# Mutating an antibody Fv against a Clostridium cold-shock protein

The target was a cold-shock protein from Clostridium: MEKRTGTVKKIVSERGFGFIKDQENDYFFHFSNMVDPDKFKQLEIGDKVEFDISQDKSNREVAINIKGADI

The starting Fv, numbered sequentially along each chain, was: VH: QVQLQQSGPELVKPGASVKISCKASGYTSKGLYINWVKQRPGQGLEWIGRIAPVVNIINYSEKFKGKATLTADKSSSTAYMHLSSLTSVDSAVYFCARELVYMGYYGPMDYWGQGTSVTVSS VL: DILLTQSPAILSVSPGERVSLSCRASQSIGDDLHWYQQRTNGSPRPLIKYATTLLSGIPSRFSGSGSGTDFTLNINSVESEDIADYFCQQSFSPSSTFGAGTKLELK

Here is the predicted structure of the unmutated complex.
């Protein structure tokens, strides 16, 4: 599974989800799919992230294994 | 392995409050919601609410708003439910349960505590 | 709130019988329906997740079917240890609900 890189586009903090964009698409993510969910409240719009693409049970593409791009 | 250990039985007077604890061992960030469920003697299960301690997101059943308050302490891996203004209809067993989340969907409760009996006596 | 109606309320059986327990939702919930077993004085035990997926450690005599509004829990050949209450639960809404349950008892 190739790692993708993108930026945080939107955060809905009170609902625990957001969207990540790359050059082509927007991807939904839920805090539970972050490598470290404790860092969800630290995310800001424009932050660079690494992630994988998976499919939800409705076959929609979603972001998983989300973490900060710069270590 | 995940285990949920609840605090012991409570015998209280009408009008009092009680705080029930639910301590997770083996708790991980992937099992992020703790649910609370009420069961009166000989009755079915009623969902009270859920809490995601990591992000402090809470949902309540409309029926239990004002009755139940959910909190959590991440450092001790313990979730709490506070029940206020107790009356005889609040006498029940209360369960905590971990909710399995899949791709942002709410899910089943895969691990349950042993239950905490609350008895409101006159 | 989404209402889950379970039927029958009580089902009397002998070991070896095949049984089917119904759960009907007041609106379509996709496959966001889960089944639980509760023995006397016990905590609920998850059996089936997402309508059809058997949880680990659950005997293969249990199976689930359905989607949308109509769901069924099947026990292919009832054993005496299966005598319990059975509940369905929906996770479609942020406000989860349970059915009233079906009591499976010994004939």
């Amino acid at each position: 599974m190739e790692k993708r890189t993108g930026t945080v586009k939107k955060i809905v903090s009170e609902r625990g989800f957001g969207f990540i964009k790359d050059q082509e698409n927007d991807y939904f993510f839920h805090f539970s799919n972050m490598v470290d969910p404790d860092k969800f409240k630290q995310l800001e719009i424009g932050d660079k992230v690494e992630f994988d693409i998976s499919q939800d049970k409705s076959n929609r593409e979603v972001a998983i294994n989300i973490k900060g791009a710069d270590i | 392995q995940v285990q949920l250990q609840q605090s012991g039985p409570e015998l209280v007077k009408p009008g009092a409050s009680v705080k029930i604890s639910c301590k997770a061992s083996g708790y991980t960030s992937k099992g992020l919601y703790i649910n609370w469920v009420k069961q009166r003697p000989g009755q079915g299960l009623e969902w009270i609410g859920r809490i995601a301690p990591v992000v402090n997101i809470i949902n309540y059943s409309e029926k239990f708003k004002g009755k139940a308050t959910l909190t959590a302490d991440k450092s001790s891996s313990t979730a709490y439910m506070h029940l206020s203004s107790l009356t005889s209809v609040d006498s029940a067993v209360y369960f905590c349960a971990r909710e399995l989340v899949y791709m942002g969907y709410y899910g089943p409760m895969d691990y349950w505590g042993q239950g905490t009996s609350v008895t409101v006596s006159s | 709130d989404i209402l889950l109606t379970q039927s029958p309320a009580i089902l009397s059986v002998s070991p070896g019988e095949r049984v089917s327990l119904s759960c009907r939702a007041s609106q379509s919930i996709g496959d966001d329906l889960h089944w639980y077993q509760q023995r006397t004085n016990g905590s609920p035990r998850p059996l089936i997740k997402y309508a059809t997926t058997l949880l680990s450690g659950i005997p293969s005599r249990f199976s689930g079917s359905g989607s949308g509004t109509d769901f069924t829990l099947n026990i292919n050949s009832v054993e005496s240890e299966d005598i319990a209450d059975y509940f369905c639960q929906q996770s479609f809404s942020p406000s989860s609900t349970f059915g009233a349950g079906t009591k499976l008892e010994l004939k």

All structures and changes in binding described here were computed, and none was checked by measurement.

## Round 1: heavy Asn56Leu and Ile57Leu

Heavy Asn56Leu with Ile57Leu brought no real change in predicted binding, so the starting design remained the baseline. In CDR-H2, Leu56 only grazed target Lys41, as the asparagine had. Leu57 lay against target Glu14 and Arg15, whereas the isoleucine had rested on Phe31. Elsewhere, heavy Tyr33 gained a hydrogen bond to target His30 and light Tyr50 met target Lys57, with no net benefit.

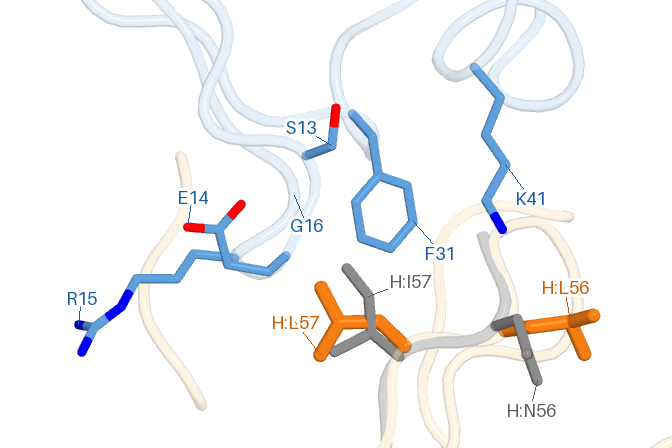
Heavy Asn56Leu and Ile57Leu near target Glu14, Arg15, Phe31 and Lys41, with old side chains gray, new ones orange and target residues blue. In every panel, a dashed line is a polar contact in that particular model; the text counts only contacts that most of the models share.

## Round 2: heavy Leu32Pro and Met103Gly

Heavy Leu32Pro with Met103Gly was predicted to make a poorer binder than the baseline. Leu32 in CDR-H1 had packed against target Phe31, Ser32 and Pro37, and Met103 in CDR-H3 against target Asp56 and Ile64. The mutant could not be placed reliably. Lost hydrophobic bulk or altered backbone flexibility in either loop could have been responsible.

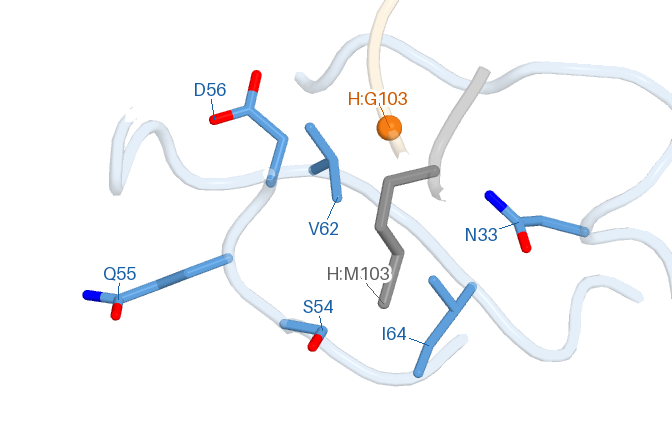
Heavy Met103Gly beside target Asp56, Val62 and Ile64.

## Round 3: light Pro94Asp

Under light Pro94Asp, predicted affinity rose sharply, and this became the baseline. The CDR-L3 proline had made no lasting contact, but the aspartate formed a salt bridge with target Arg15. Pairing that positive charge probably drove the gain. Heavy Lys30 also picked up a salt bridge to target Asp38, while heavy Tyr102 and light Tyr50 settled against target Lys57.

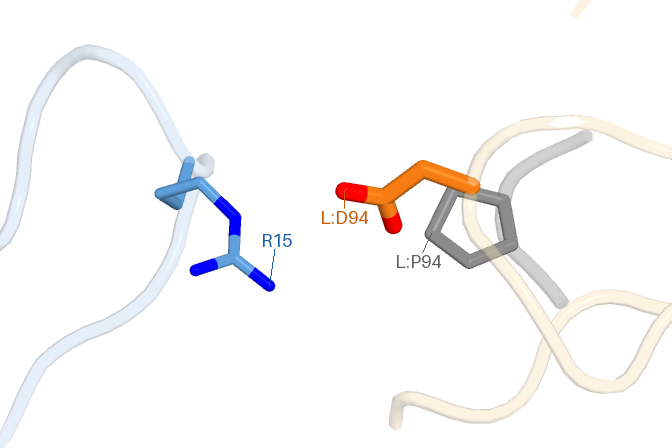
Light Pro94Asp with target Arg15.

## Round 4: heavy Tyr33Phe and light Asp94Asn

With heavy Tyr33Phe and light Asp94Asn, the Fv was expected to bind less strongly, and both were dropped. Heavy Phe33 kept the tyrosine's packing on target Phe31, but the uncharged light Asn94 merely brushed target Arg15. Heavy Lys30 left target Asp38 for Ser32 and the backbone of Met34 and Val35, and CDR-H2 lost touch with target Phe40 and Glu14. The broken Arg15 salt bridge was the natural suspect, though the missing tyrosine hydroxyl may also have mattered.

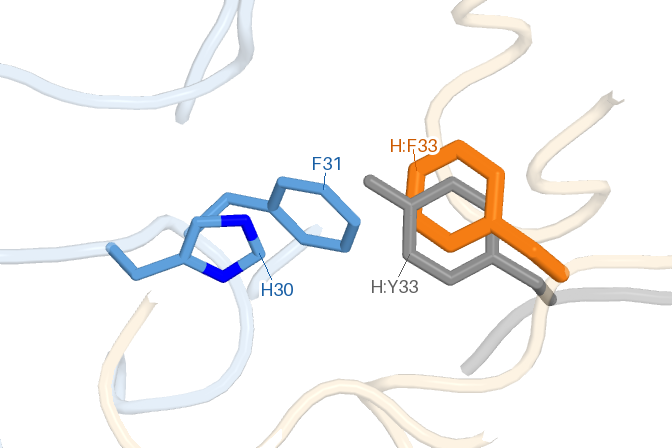
Heavy Tyr33Phe beside target His30 and Phe31.

## Round 5: heavy Tyr102Asp and Met103Leu

Heavy Tyr102Asp with Met103Leu was a predicted improvement, and both entered the baseline. Asp102 gave up the tyrosine's packing on target Lys57 and found no stable partner. Leu103 stayed on target Asp56 but lacked the methionine's contact with Ile64. Heavy Lys30 again traded target Asp38 for Ser32 and the Met34 and Val35 backbone. These contacts did not explain the gain, and neither mutation was tested alone.

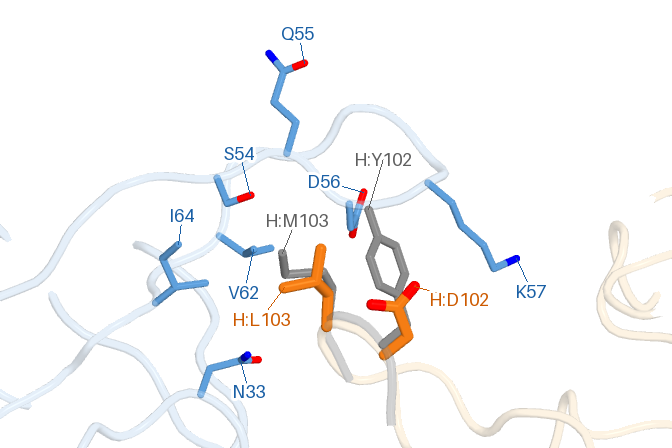
Heavy Tyr102Asp and Met103Leu near target Asp56, Lys57, Val62 and Ile64.

## Round 6: light Gly30Ser

Light Gly30Ser was predicted to leave binding essentially unchanged, and the baseline stood. Neither glycine nor serine at this CDR-L1 position held any contact with the target, so the added hydroxyl apparently had little to act on.

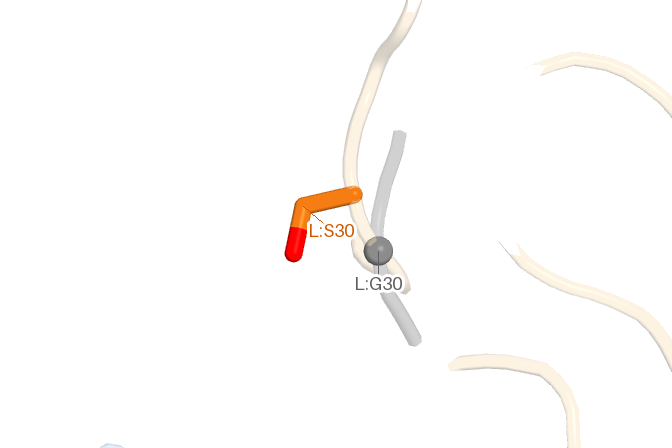
Light Gly30Ser, with no target residue close enough to draw.

## Round 7: heavy Val101Ala and Leu103Ile

Computed affinity fell steeply under heavy Val101Ala and Leu103Ile, and the pair was discarded. Val101 had packed against target His30, and Leu103 against target Asp56, but the mutant gave no trustworthy complex. Alanine removed bulk and isoleucine moved a branch next to the backbone; this round could not separate their effects on CDR-H3.

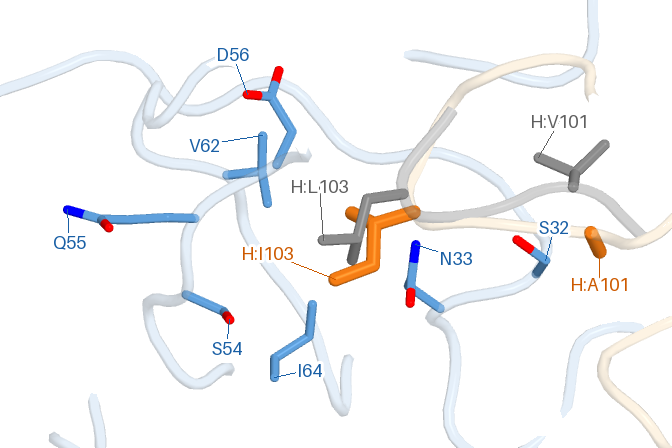
Heavy Val101Ala and Leu103Ile near target Ser32, Asn33, Asp56 and Val62.

## Round 8: heavy Tyr33Ser and Asn56Ala

An Fv carrying heavy Tyr33Ser and Asn56Ala was expected to bind far less strongly than the baseline. Its position on the target was uncertain. Tyr33 had packed on target Phe31, while Asn56 had only skimmed target Lys41. Losing the aromatic ring seemed the likelier cause, since serine could not cover a phenylalanine in the same way, but that was not isolated.

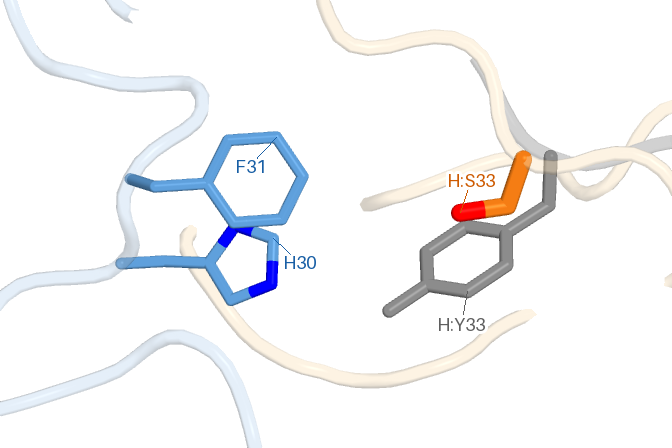
Heavy Tyr33Ser beside target His30 and Phe31.

## Round 9: heavy Val101Leu

Heavy Val101Leu was a large predicted step back from the baseline. Valine had sat against target His30, yet the longer leucine made only glancing contact with His30 and Ser32. Heavy Lys30 also lost its hold on target Ser32 and the Met34 and Val35 backbone. The site seemed to need valine's particular shape, with extra hydrophobic bulk no substitute.

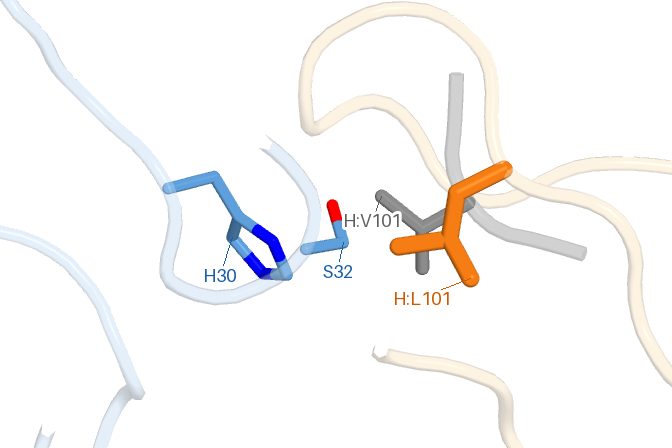
Heavy Val101Leu beside target His30 and Ser32.

## Round 10: heavy Lys30Asp and Ile57Gln

Heavy Lys30Asp with Ile57Gln was predicted to give a much poorer binder, and was not kept. Lys30 had packed on target Ser32 and Pro37 and hydrogen-bonded to the Met34 and Val35 backbone; Ile57 had lain against target Glu14, Arg15 and Phe31. No dependable binding geometry emerged. An aspartate near target Asp36 and Asp38 might have been repelled, and a polar glutamine might have suited Phe31 poorly.

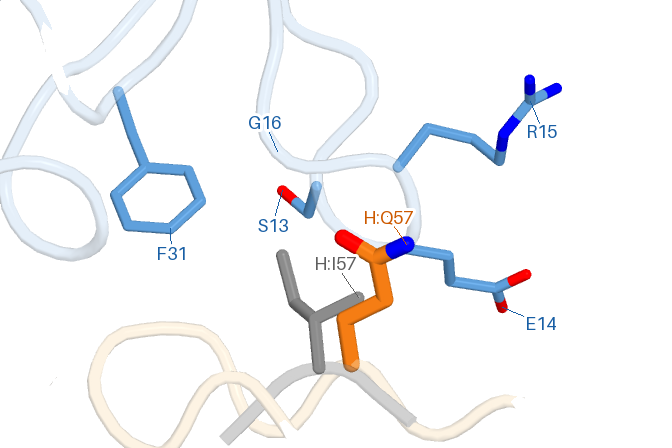
Heavy Ile57Gln near target Glu14, Arg15 and Phe31.

## Round 11: heavy Leu103Ile

Under heavy Leu103Ile alone, predicted affinity dropped sharply, and leucine was retained. Leucine had packed on target Asp56, whereas the isoleucine variant could not be positioned with confidence. As the two are isomers, shape was the likely problem, perhaps through branching at the beta carbon. This mutation could by itself have accounted for round 7, leaving the effect of heavy Val101Ala unknown.

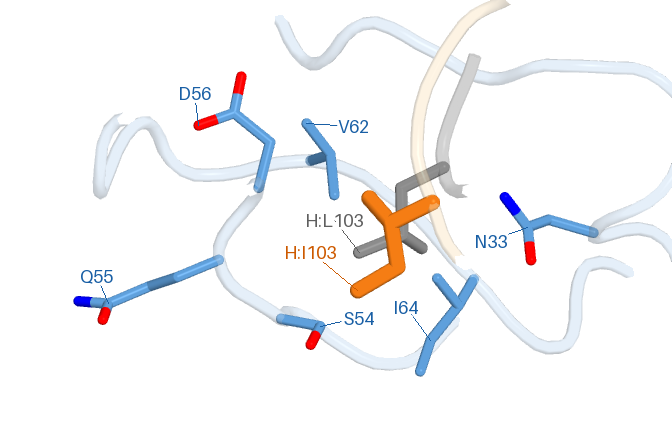
Heavy Leu103Ile near target Gln55, Asp56, Val62 and Ile64.

## Round 12: heavy Ser29Pro and light Gly30Ser

With heavy Ser29Pro and light Gly30Ser, the Fv was expected to bind more strongly, and it became the baseline. Neither position engaged the target before or after. However, heavy Lys30 left target Ser32 and the Met34 and Val35 backbone to form salt bridges with Asp36 and Asp38, and heavy Val54 gained packing on target Phe31. Because light Gly30Ser alone had been neutral, the proline was the probable contributor, perhaps by stiffening CDR-H1 next to the lysine.

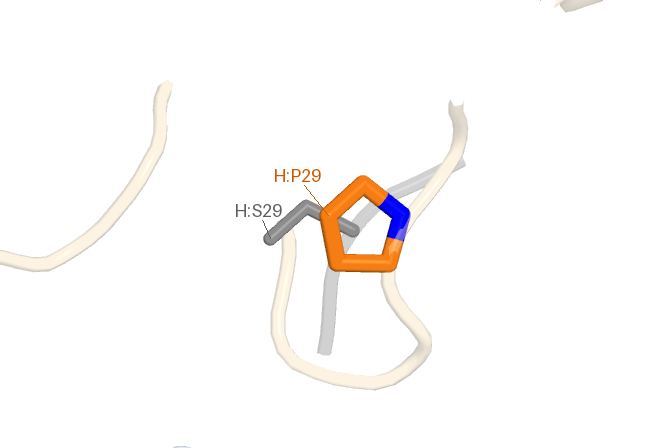
Heavy Ser29Pro, with no target residue near enough to show.

## Round 13: heavy Lys30Arg and Leu103Ile

Heavy Lys30Arg with Leu103Ile was a large predicted regression, and the baseline stayed. Arg30 kept the salt bridge to target Asp38 but lost Asp36 and Pro37, and heavy Val54 came off target Phe31. Ile103 touched target Asp56 and Val62, just as leucine did in this baseline, so its contacts showed no defect. Still, isoleucine had already been costly alone, and the loss could not be pinned on arginine.

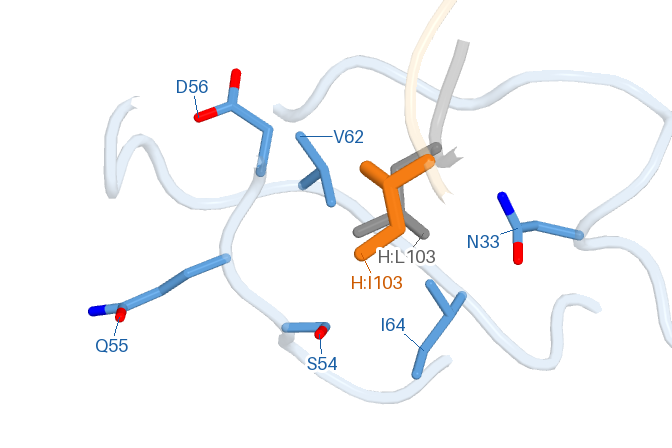
Heavy Leu103Ile beside target Asp56 and Val62.

## Round 14: heavy Val54Ser and Leu103Asn

Heavy Val54Ser with Leu103Asn was predicted to weaken binding, and neither was carried forward. Ser54 stayed on target Pro37 and Asp38 and hydrogen-bonded to Asp38, but lost Phe31. Asn103 kept the packing on target Asp56 and Val62 and added hydrogen bonds to Asn33 and the Gln55 backbone. Heavy Ile57 also reached target Arg15. The new hydrogen bonds may not have repaid the cost of stripping water from polar side chains.

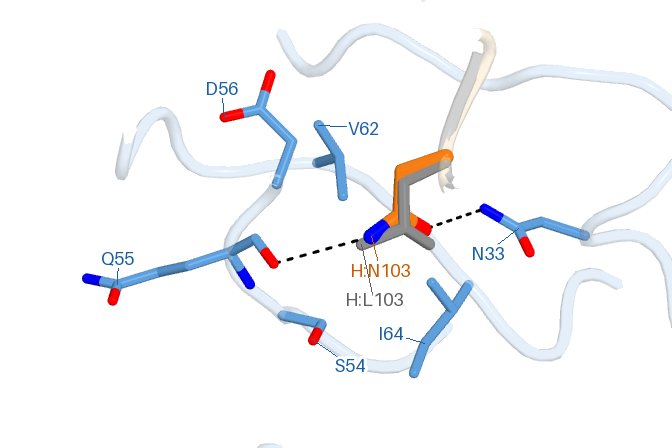
Heavy Leu103Asn among target Asn33, Gln55, Asp56 and Val62.

## Round 15: heavy Val54Phe

Under heavy Val54Phe, computed affinity held roughly steady, and valine stayed in the baseline. Valine had packed on target Phe31, Pro37 and Asp38, while phenylalanine scarcely reached Asp38. Heavy Val55 lost target Phe40, and heavy Ile57 gained target Lys41. That so much packing could go without a clear penalty suggested some tolerance in this part of CDR-H2.

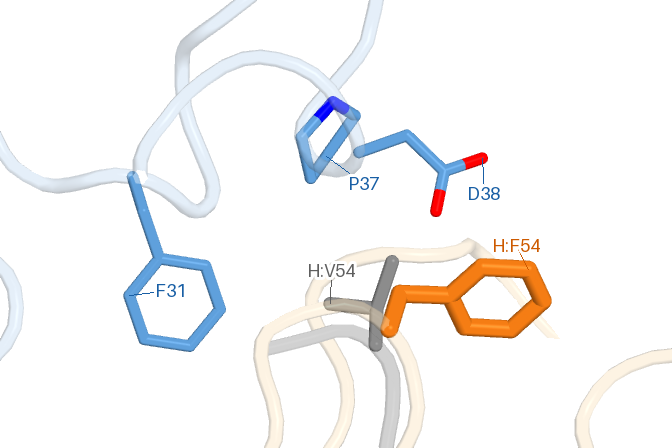
Heavy Val54Phe near target Phe31, Pro37 and Asp38.

## Round 16: heavy Ala52Thr and light Tyr50Phe

With heavy Ala52Thr and light Tyr50Phe, the Fv was expected to bind far less strongly, and both were rejected. Heavy Thr52 still packed on target Phe31, and light Phe50 in CDR-L2 on target Lys57, so the contacts offered no explanation. Crowding by the threonine or loss of the tyrosine hydroxyl were both possible.

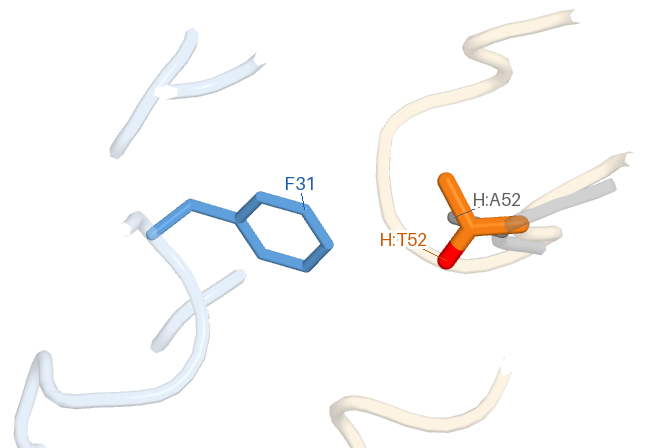
Heavy Ala52Thr beside target Phe31.

## The resulting Fv

The best design came from round 12 and carried heavy Ser29Pro, Tyr102Asp and Met103Leu, with light Gly30Ser and Pro94Asp. Its interface was confidently modelled, and it was predicted to bind far better than the start.

Its sequence was: VH: QVQLQQSGPELVKPGASVKISCKASGYTPKGLYINWVKQRPGQGLEWIGRIAPVVNIINYSEKFKGKATLTADKSSSTAYMHLSSLTSVDSAVYFCARELVDLGYYGPMDYWGQGTSVTVSS VL: DILLTQSPAILSVSPGERVSLSCRASQSISDDLHWYQQRTNGSPRPLIKYATTLLSGIPSRFSGSGSGTDFTLNINSVESEDIADYFCQQSFSDSSTFGAGTKLELK

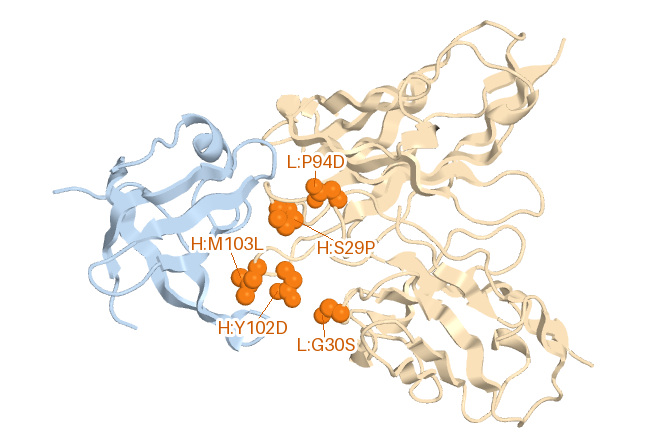
The final complex, with the target pale blue, the binder pale orange and side chains differing from the start as orange spheres.

## What the predictions favored

The predictions favored complementary charges around a hydrophobic center. The clearest gain came from an aspartate at light 94 facing target Arg15. Heavy Lys30 met target Asp36 and Asp38, with heavy framework Lys74 also on Asp38. Light Asp31 and Asp32 paired with target Lys57, which was flanked by light Tyr50 and heavy Tyr105; the latter hydrogen-bonded to target Asp56 and Ser58.

At the center, target Phe31 was covered by the ring of heavy Tyr33 and the aliphatic heavy Ala52, Val54, Val55 and Ile57. CDR-H3 seemed especially sensitive to shape, favoring valine at heavy 101 against target His30 and leucine at heavy 103 against target Asp56 and Val62. Proline at heavy 29 appeared to help indirectly.

The clearest things to avoid were leucine at heavy 101 and isoleucine at heavy 103. On weaker evidence from paired mutations, the predictions also disfavored neutralizing light Asp94, reversing the charge of heavy Lys30, removing the heavy Tyr33 ring, and trading hydrophobic side chains for polar ones, even where these added hydrogen bonds.